# Substitutions in a minibinder against an Arsenicicoccus transcriptional regulator

A loop tryptophan, one of four tryptophans at the site, lies against the third helix of a 72-residue minibinder. It belongs to the target, a helix-turn-helix transcriptional regulator from Arsenicicoccus, of which the sequence below may be one domain. All structures and binding effects described here are computed, not measured.

Target: MTTDDTPDRITRIVRLLSMLQRGPGRSSAELAEQLGTSRRTILREVEALRGAGVGLTTSQDRWGSILLEGPSPAADTLLALDEDEALSVAMGSALIMTDAPGLGGGTAAECFVRTARLLGPGGRARLRTRLVEGGLLPDVLAGVRDPRSDRVLHESLLTKVWAIAGARQDGQRVTFRETVGGPWRTCDPQTLIVTDRAWHLGWTGPWGEDLTARVHHLHDVHRVRWTHAVTGAWHHDLG

Starting binder: MTAQERIDLARRAYDDYEAGLADDIDIDELFDIVANTLADGQKAAKNPAEYDEAKETLNELFDRIEELERRQ

In silico complex, binder last:
């Protein structure tokens, strides 16, 4: 009798999630056939995923199709994307940032960075090519056009945007300077948006004031990953 | 913890590292520890003078960390 504690079970659960994310609902019989296992095993694995907080439902028809319908209130939504899917989502996010920023440009910027992080160096080159071909790269980067800058600044800018977005996502601070060789600042990033065709970092000052800066004006942007010692031992972000 | 206590803590972290007493962290970790400790000090400040001292300490210690990095 084969147990469910083998490495094959983990591989099957990952494939099961990927299949359910990619299309309309499928019956347990269809999933069992595609994954080379029994219906009983699929139903057990679906129940395990539900216990982990994955939003799976079963249709009320005789076929009992299993559907991924969204996050449960008690758990984060798990979304597995392959490289082509991540590329498509990143491009859609870029469209919102440039053409419809009022529809969630800040959230789109975060989504762009998160999906672009799934890409390797070749995938990021493909993203850049697709943005240029779609006429998006000039608009995504056009708000970062500094009269004093050249085109090389655009690549450096995306690196800064990625660092800030990652820090905001992970609850980390950022450090930076507003002039070369100038004083350092450390902030808790609150917002990262595209407005006036430029990326803006927003944070709250020590007396509650709203502060902003254009990201392309910032230098030495760095995510603060390590925490200070609480008592004795140093701590660090495992992020 | 007061702003001054955060300042003192950041200075001790730097001093311990410079003296070789913090073998379990590297210079990038020291940078981040100082950054977070003094950001907390800035948030704990009750008036502009306390805030300015934490901010000035941050810049002082970062300059010293950069100097250590150049010597390594």
């Amino acid at each position: 009798m084969t147990t469910d504690d083998t490495p094959d079970r983990i591989t099957r659960i990952v494939r099961l999630l990927s299949m359910l994310q990619r299309g309309p609902g499928r019956s347990s019989a269809e999933l069992a056939e595609q994954l080379g296992t029994s219906r009983r095993t699929i139903l057990r694995e679906v129940e395990a995923l539900r216990g982990a907080g994955v939003g799976l439902t079963t249709s009320q028809d005789r076929w009992g199709s299993i559907l991924l319908e969204g996050p449960s209130p008690a758990a984060d939504t798990l979304l597995a994307l392959d490289e082509d899917e991540a590329l498509s989502v990143a491009m859609g996010s870029a469209l919102i940032m440039t053409d419809a920023p009022g529809l969630g440009g800040g959230t789109a910027a975060e989504c762009f960075v998160r999906t672009a992080r799934l890409l390797g160096p070749g995938g990021r080159a493909r993203l850049r090519t697709r943005l240029v071909e779609g006429g998006l790269l000039p608009d995504v980067l056009a708000g970062v056009r500094d009269p004093r800058s050249d085109r090389v600044l655009h690549e450096s800018l995306l690196t800064k945007v990625w660092a800030i977005a990652g820090a905001r996502q992970d609850g980390q601070r950022v450090t930076f300077r507003e002039t070369v060789g100038g004083p350092w600042r450390t902030c808790d990033p609150q917002t990262l948006i595209v407005t006036d065709r430029a990326w803006h970092l927003g944070w709250t000052g020590p007396w509650g004031e709203d502060l902003t800066a254009r990201v392309h004006h910032l230098h030495d942007v760095h995510r603060v990953r390590w925490t200070h010692a609480v008592t004795g031992a140093w701590h660090h972000d495992l992020g | 913890m007061t702003a001054q206590e955060r300042i003192d803590l950041a200075r001790r972290a730097y001093d311990d590292y410079e003296a070789g007493l913090a073998d379990d962290i590297d210079i990038d970790e020291l940078f981040d520890i100082v950054a977070n400790t003094l950001a907390d000090g800035q948030k704990a400040a009750k008036n502009p003078a306390e805030y300015d001292e934490a901010k000035e300490t941050l810049n002082e210690l970062f300059d010293r960390i950069e100097e250590l990095e150049r010597r390594q």

Each trial modifies the best design so far. Residues numbered up to 72 are the binder's, and those with higher numbers are the target's.

## 1. Phe62Leu

Phe62, on binder helix 3, rests against target Thr175 and Trp184. Leucine in its place is strongly disfavored by the calculation, which finds no reliable binding arrangement. The smaller, branched side chain probably cannot replace a flat ring against the tryptophan.

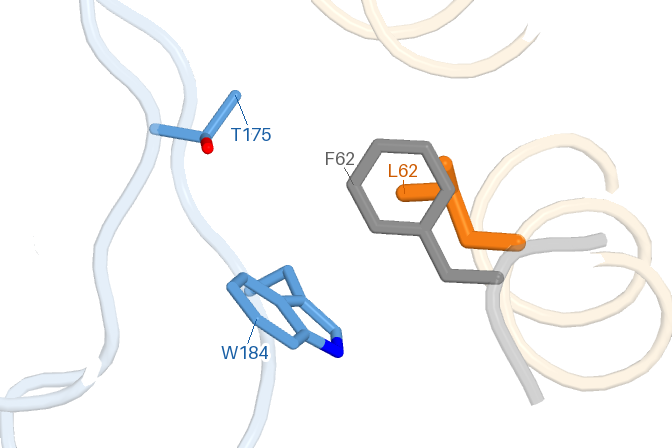
Phe62Leu overlaid on the earlier pose, with the old side chain gray, the new one orange, and target Thr175 and Trp184 blue. The close-ups each come from a single predicted structure, whose polar contacts are dashed; the text follows the consensus of the predictions, so the two can differ.

## 2. Ile33Tyr

Ile33, on helix 2, contacts target Trp234. Tyrosine leaves the prediction essentially unchanged and is not kept. It reaches Val230, Trp234, His235 and His236 and hydrogen-bonds to the His235 backbone, so additional contacts do not necessarily improve a design.

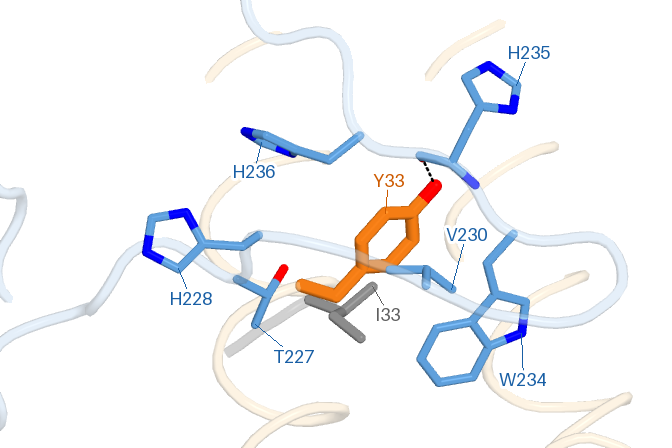
Ile33Tyr with target Val230, Trp234, His235 and His236.

## 3. Phe31His

Phe31, on helix 2, lies against target His222. Histidine comes out ahead in the prediction and is carried forward. It still touches His222, while binder Ala22 gains contact with Trp234. The local contacts do not explain the gain.

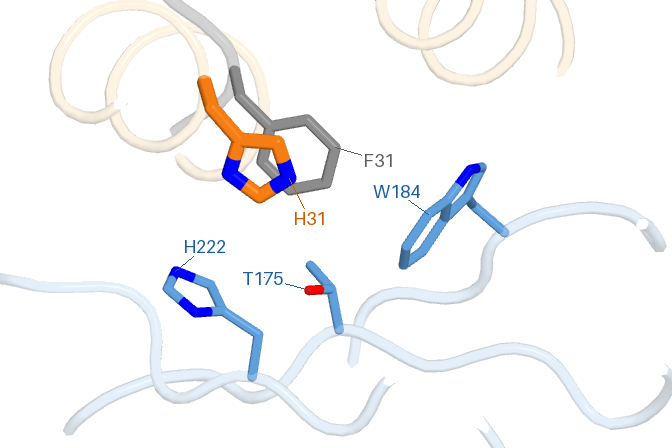
Phe31His with target Thr175, Trp184 and His222.

## 4. Ala13Ile

Ala13, on helix 1, touches target Trp234. Isoleucine brings a predicted gain and is kept. Its larger hydrophobic side chain still meets Trp234 and may cover the ring better. Elsewhere, binder Leu9 meets Leu238, Arg12 forms a salt bridge with Asp237, and Ile25 leaves Trp234.

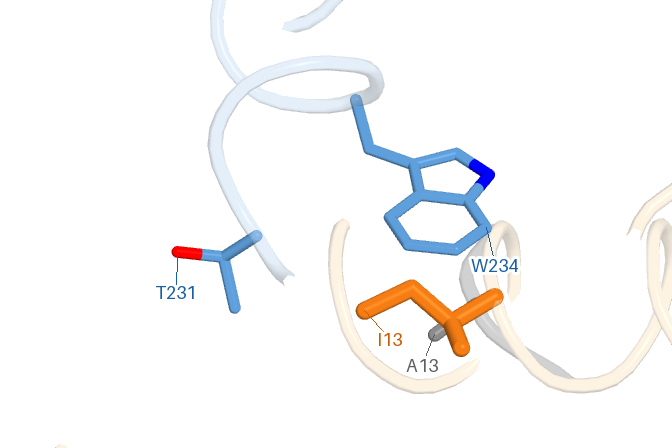
Ala13Ile beside target Thr231 and Trp234.

## 5. Asn59Tyr

Asn59, on helix 3, contacts target Pro183 and Trp184 and hydrogen-bonds to the Trp184 backbone. The tyrosine variant is far less likely to bind, by the model, and cannot be placed with confidence. A bulky ring presumably cannot reproduce the short amide's backbone bond.

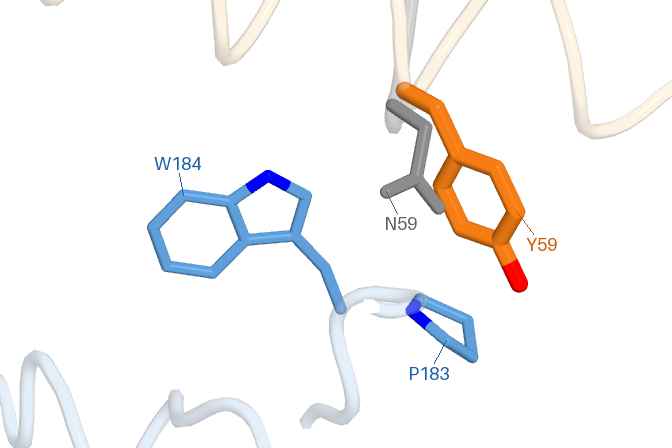
Asn59Tyr with target Pro183 and Trp184.

## 6. Pro48Phe

Pro48, early in helix 3, sits against target Trp207. Phenylalanine causes a large predicted loss, and no dependable complex emerges. Proline stacks well on aromatic rings and suits the start of a helix; either role may matter here.

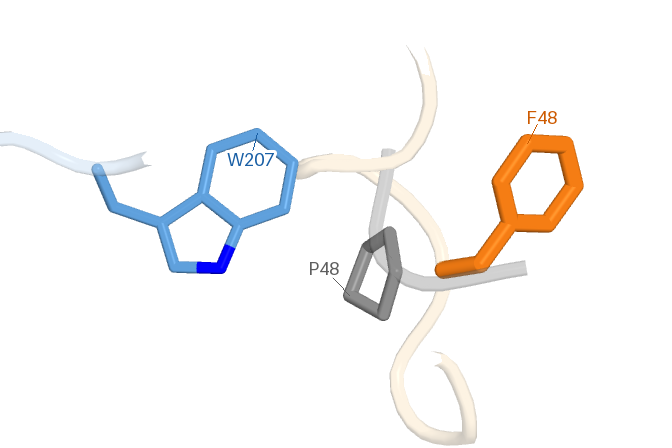
Pro48Phe overlaid on the earlier pose, beside target Trp207.

## 7. Lys43Ile

Lys43, on helix 2, lies near target Arg173, which is also positively charged. Isoleucine comes out far behind in the prediction, with no settled binding mode. Removing an apparent repulsion is therefore no guarantee of improvement. The lysine's salt bridge to target Asp188 in the starting design suggests a useful polar role, but its current contacts do not explain the loss.

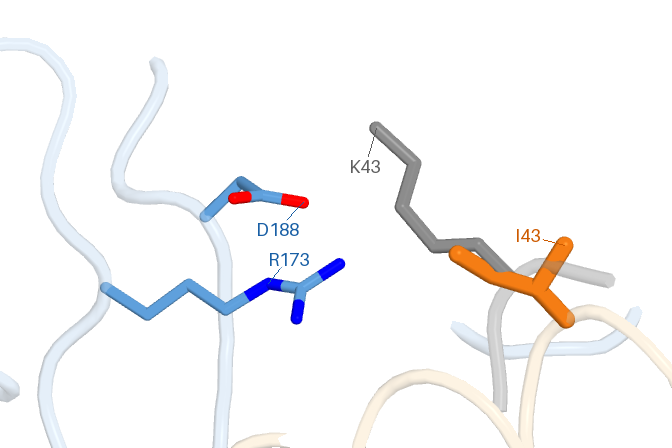
Lys43Ile with target Arg173 and Asp188.

## 8. Phe62Lys

Lysine replaces the helix 3 ring that contacts target Thr175 and Trp184. The calculation strongly disfavors it and gives no trustworthy placement. A flexible, charged chain is probably a poor substitute for aromatic packing.

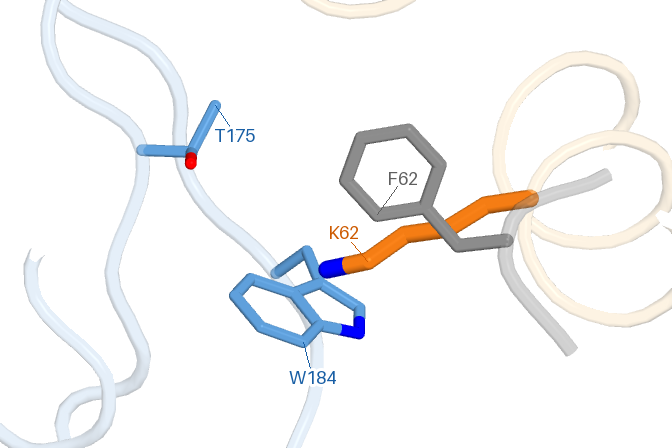
Phe62Lys overlaid on the earlier pose, with target Thr175 and Trp184.

## 9. Phe62Leu

The first substitution recurs, now alongside His31 and Ile13, with Phe62 still against target Thr175 and Trp184 beforehand. The predicted loss is again large and the complex uncertain. Those two retained substitutions apparently cannot compensate for the missing ring.

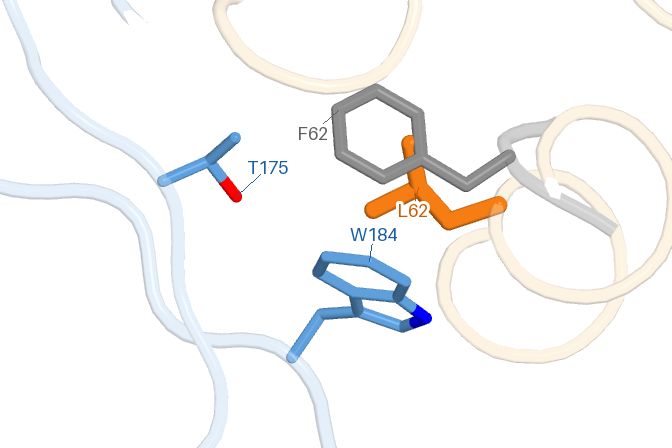
Phe62Leu beside target Thr175 and Trp184.

## 10. Ala45His + Leu58Gly

Ala45, in a binder loop, grazes target Trp207, while Leu58, on helix 3, lightly contacts Trp184 and Thr186. The pair falls far behind in the prediction and yields no reliable structure of the complex. Glycine may destabilize the helix, although neither substitution is tested alone.

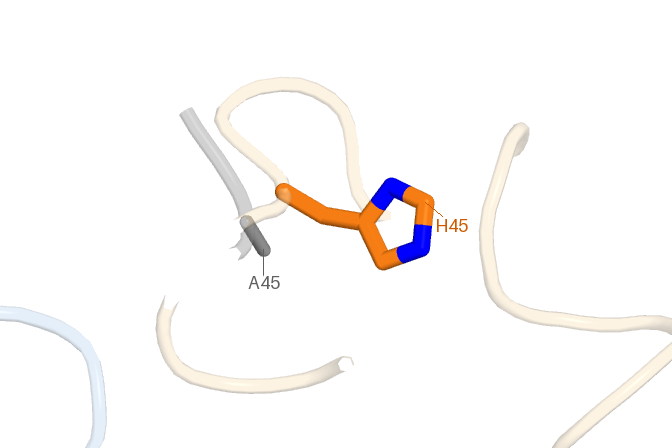
Ala45His, with no target residue close enough to draw.

## 11. Asp28Met + Ile33Val

On helix 2, the Asp28 backbone hydrogen-bonds to target Arg225, and Ile33 now contacts Thr227 and Val230. The variant comes out level with the best design so far and is not kept. Met28 only brushes His222, and Val33 meets Trp226. The Arg12–Asp237 and Asp32–Arg225 salt bridges disappear, as does a Leu9–Trp234 contact, suggesting that these are dispensable.

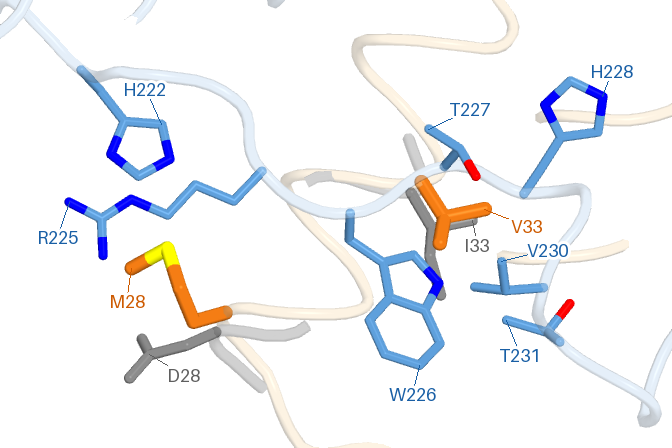
Asp28Met + Ile33Val with target His222, Arg225, Trp226, Thr227 and Val230.

## 12. Ile13Met + Asp32Phe + Ala35Tyr

Ile13 touches target Trp234. On helix 2, Asp32 and Ala35 both contact Val224, and Asp32 also bonds to His222 and to the backbone and charged side chain of Arg225. By the model, the triple variant is much less likely to bind, and its position is unresolved. Two large rings may crowd this surface while removing polar bonds, but individual effects cannot be separated.

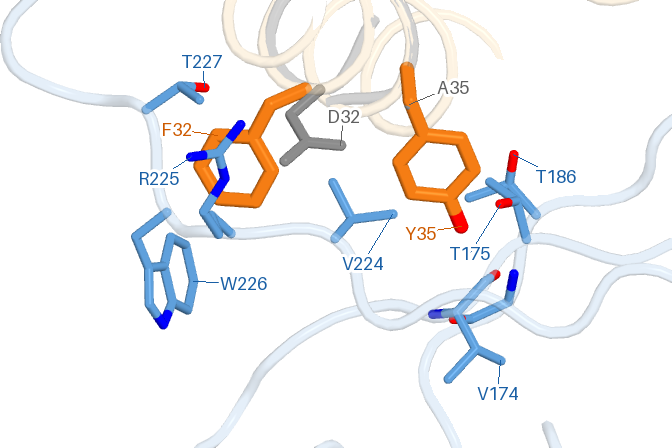
Asp32Phe + Ala35Tyr overlaid on the earlier pose, near target Val224, Arg225 and Trp226.

## 13. Asp40Trp

Asp40, on helix 2, forms a salt bridge with target Arg173. Tryptophan is heavily disfavored by the calculation, leaving no credible docked arrangement. Loss of the charge pair, added bulk or both could be responsible.

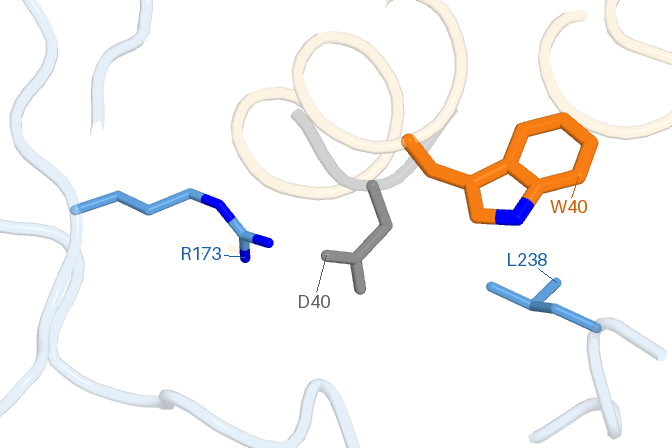
Asp40Trp with target Arg173 and Leu238.

## 14. His31Phe + Lys55Phe

His31 contacts target His222, and Lys55, on helix 3, sits near the similarly charged Arg185. The pair is favored by the calculation and carried forward. The restored Phe31 still meets His222, and Phe55 lies against Pro183 and Arg185. The Arg12–Asp237 and Asp32–Arg225 salt bridges and the Ile33–Val230 contact are lost. Exchanging repulsion for packing at position 55 is a plausible cause, especially as histidine was earlier preferred at 31, but Lys55Phe is not tested alone.

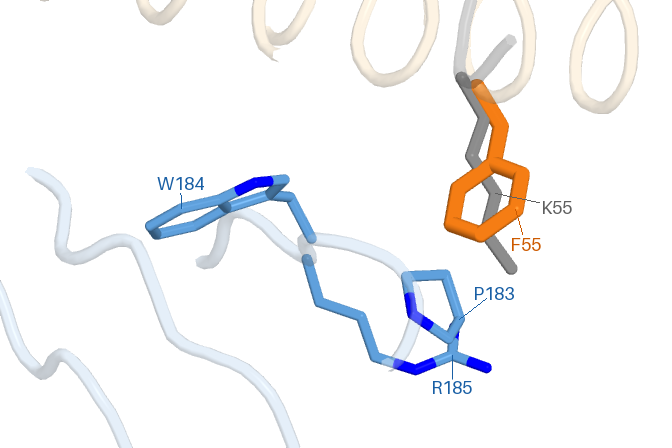
Lys55Phe with target Pro183, Trp184 and Arg185.

## 15. Glu29Gln + Leu58Gln + Glu66Gln

Glu29, on helix 2, touches target Trp226; on helix 3, Leu58 contacts Trp184 and Glu66 forms a salt bridge with Arg177. Together the glutamines give a predicted gain, and all are kept. Gln29 stays against Trp226, Gln58 hydrogen-bonds to Thr186 and the Trp184 backbone, and Gln66 hydrogen-bonds to Arg177 while touching Trp184. Binder Tyr51 also reaches Trp207. Better polar pairing around Trp184 may explain the result, though no single substitution can be credited.

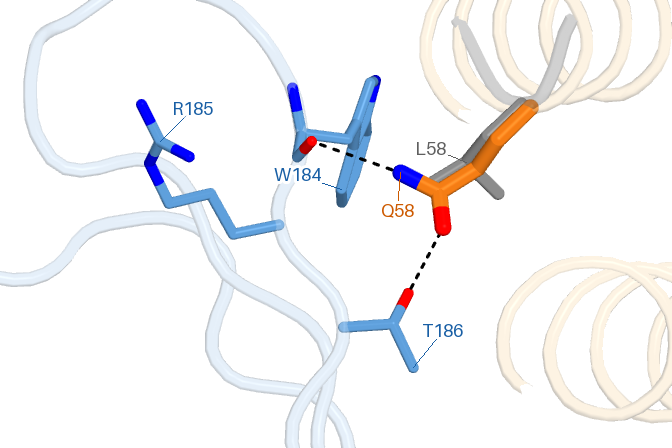
Leu58Gln with target Trp184, Arg185 and Thr186.

## 16. Asn36Leu + Phe55Tyr

Asn36, on helix 2, hydrogen-bonds to target Arg173 and the Trp226 backbone, while Phe55 rests on Pro183. A large predicted loss follows, and the pair is dropped. Leu36 merely contacts Val224, Tyr55 hydrogen-bonds to Arg185 and the Trp184 backbone, and binder Asp63 gains a bond to Trp184. Losing the asparagine's bonds probably outweighs these additions, although tyrosine may share responsibility.

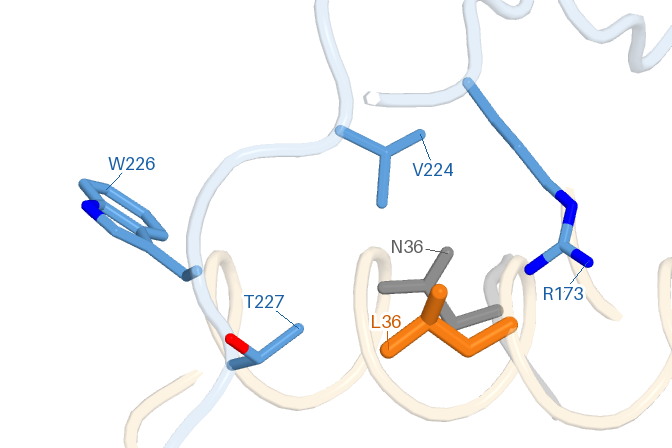
Asn36Leu with target Arg173, Val224, Trp226 and Thr227.

## 17. Arg6Lys + Ala22Pro

Neither Arg6, on helix 1, nor Ala22, in a loop, now touches the target consistently. The prediction is about the same with both replaced, so neither substitution is kept. Lys6 also lacks a steady contact, and Pro22 meets Trp234 without evident benefit.

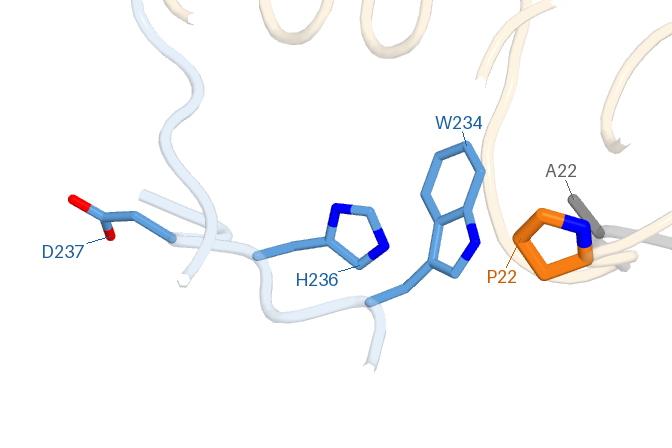
Ala22Pro with target Trp234, His236 and Asp237.

## The resulting design and what the target favors

The best design overall carries Ala13Ile + Glu29Gln + Lys55Phe + Leu58Gln + Glu66Gln. It comes out far ahead of the start in the prediction, with a confidently modelled interface.

Final binder: MTAQERIDLARRIYDDYEAGLADDIDIDQLFDIVANTLADGQKAAKNPAEYDEAFETQNELFDRIQELERRQ

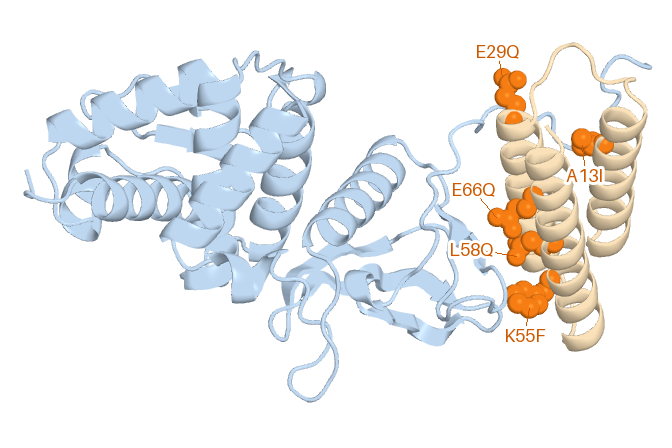
The final complex, with the target pale blue, the binder pale orange, and side chains that differ from the start as orange spheres.

The predictions favor an interface carried by binder helices 2 and 3. Around target Trp184, they prefer an aromatic ring at 62 and a short amide at 59 that bonds to the backbone. Phenylalanine at 55 and glutamines at 29, 58 and 66 are favored within their combinations. Proline at 48 suits target Trp207, and on helix 1, isoleucine at 13 suits Trp234.

Along helix 2, the predictions favor an acid at 40 facing target Arg173, with lysine retained at 43. Combined substitutions also suggest keeping the hydrogen bonds of Asp32 and Asn36 and a small residue at 35. Positions 6, 22, 28 and 33 tolerate the substitutions tried. The changes to avoid, by the model, are removing the ring at 62, replacing Pro48 with a large aromatic, and exchanging short polar residues that bond to the target's backbone or Arg173 for bulky or hydrophobic ones.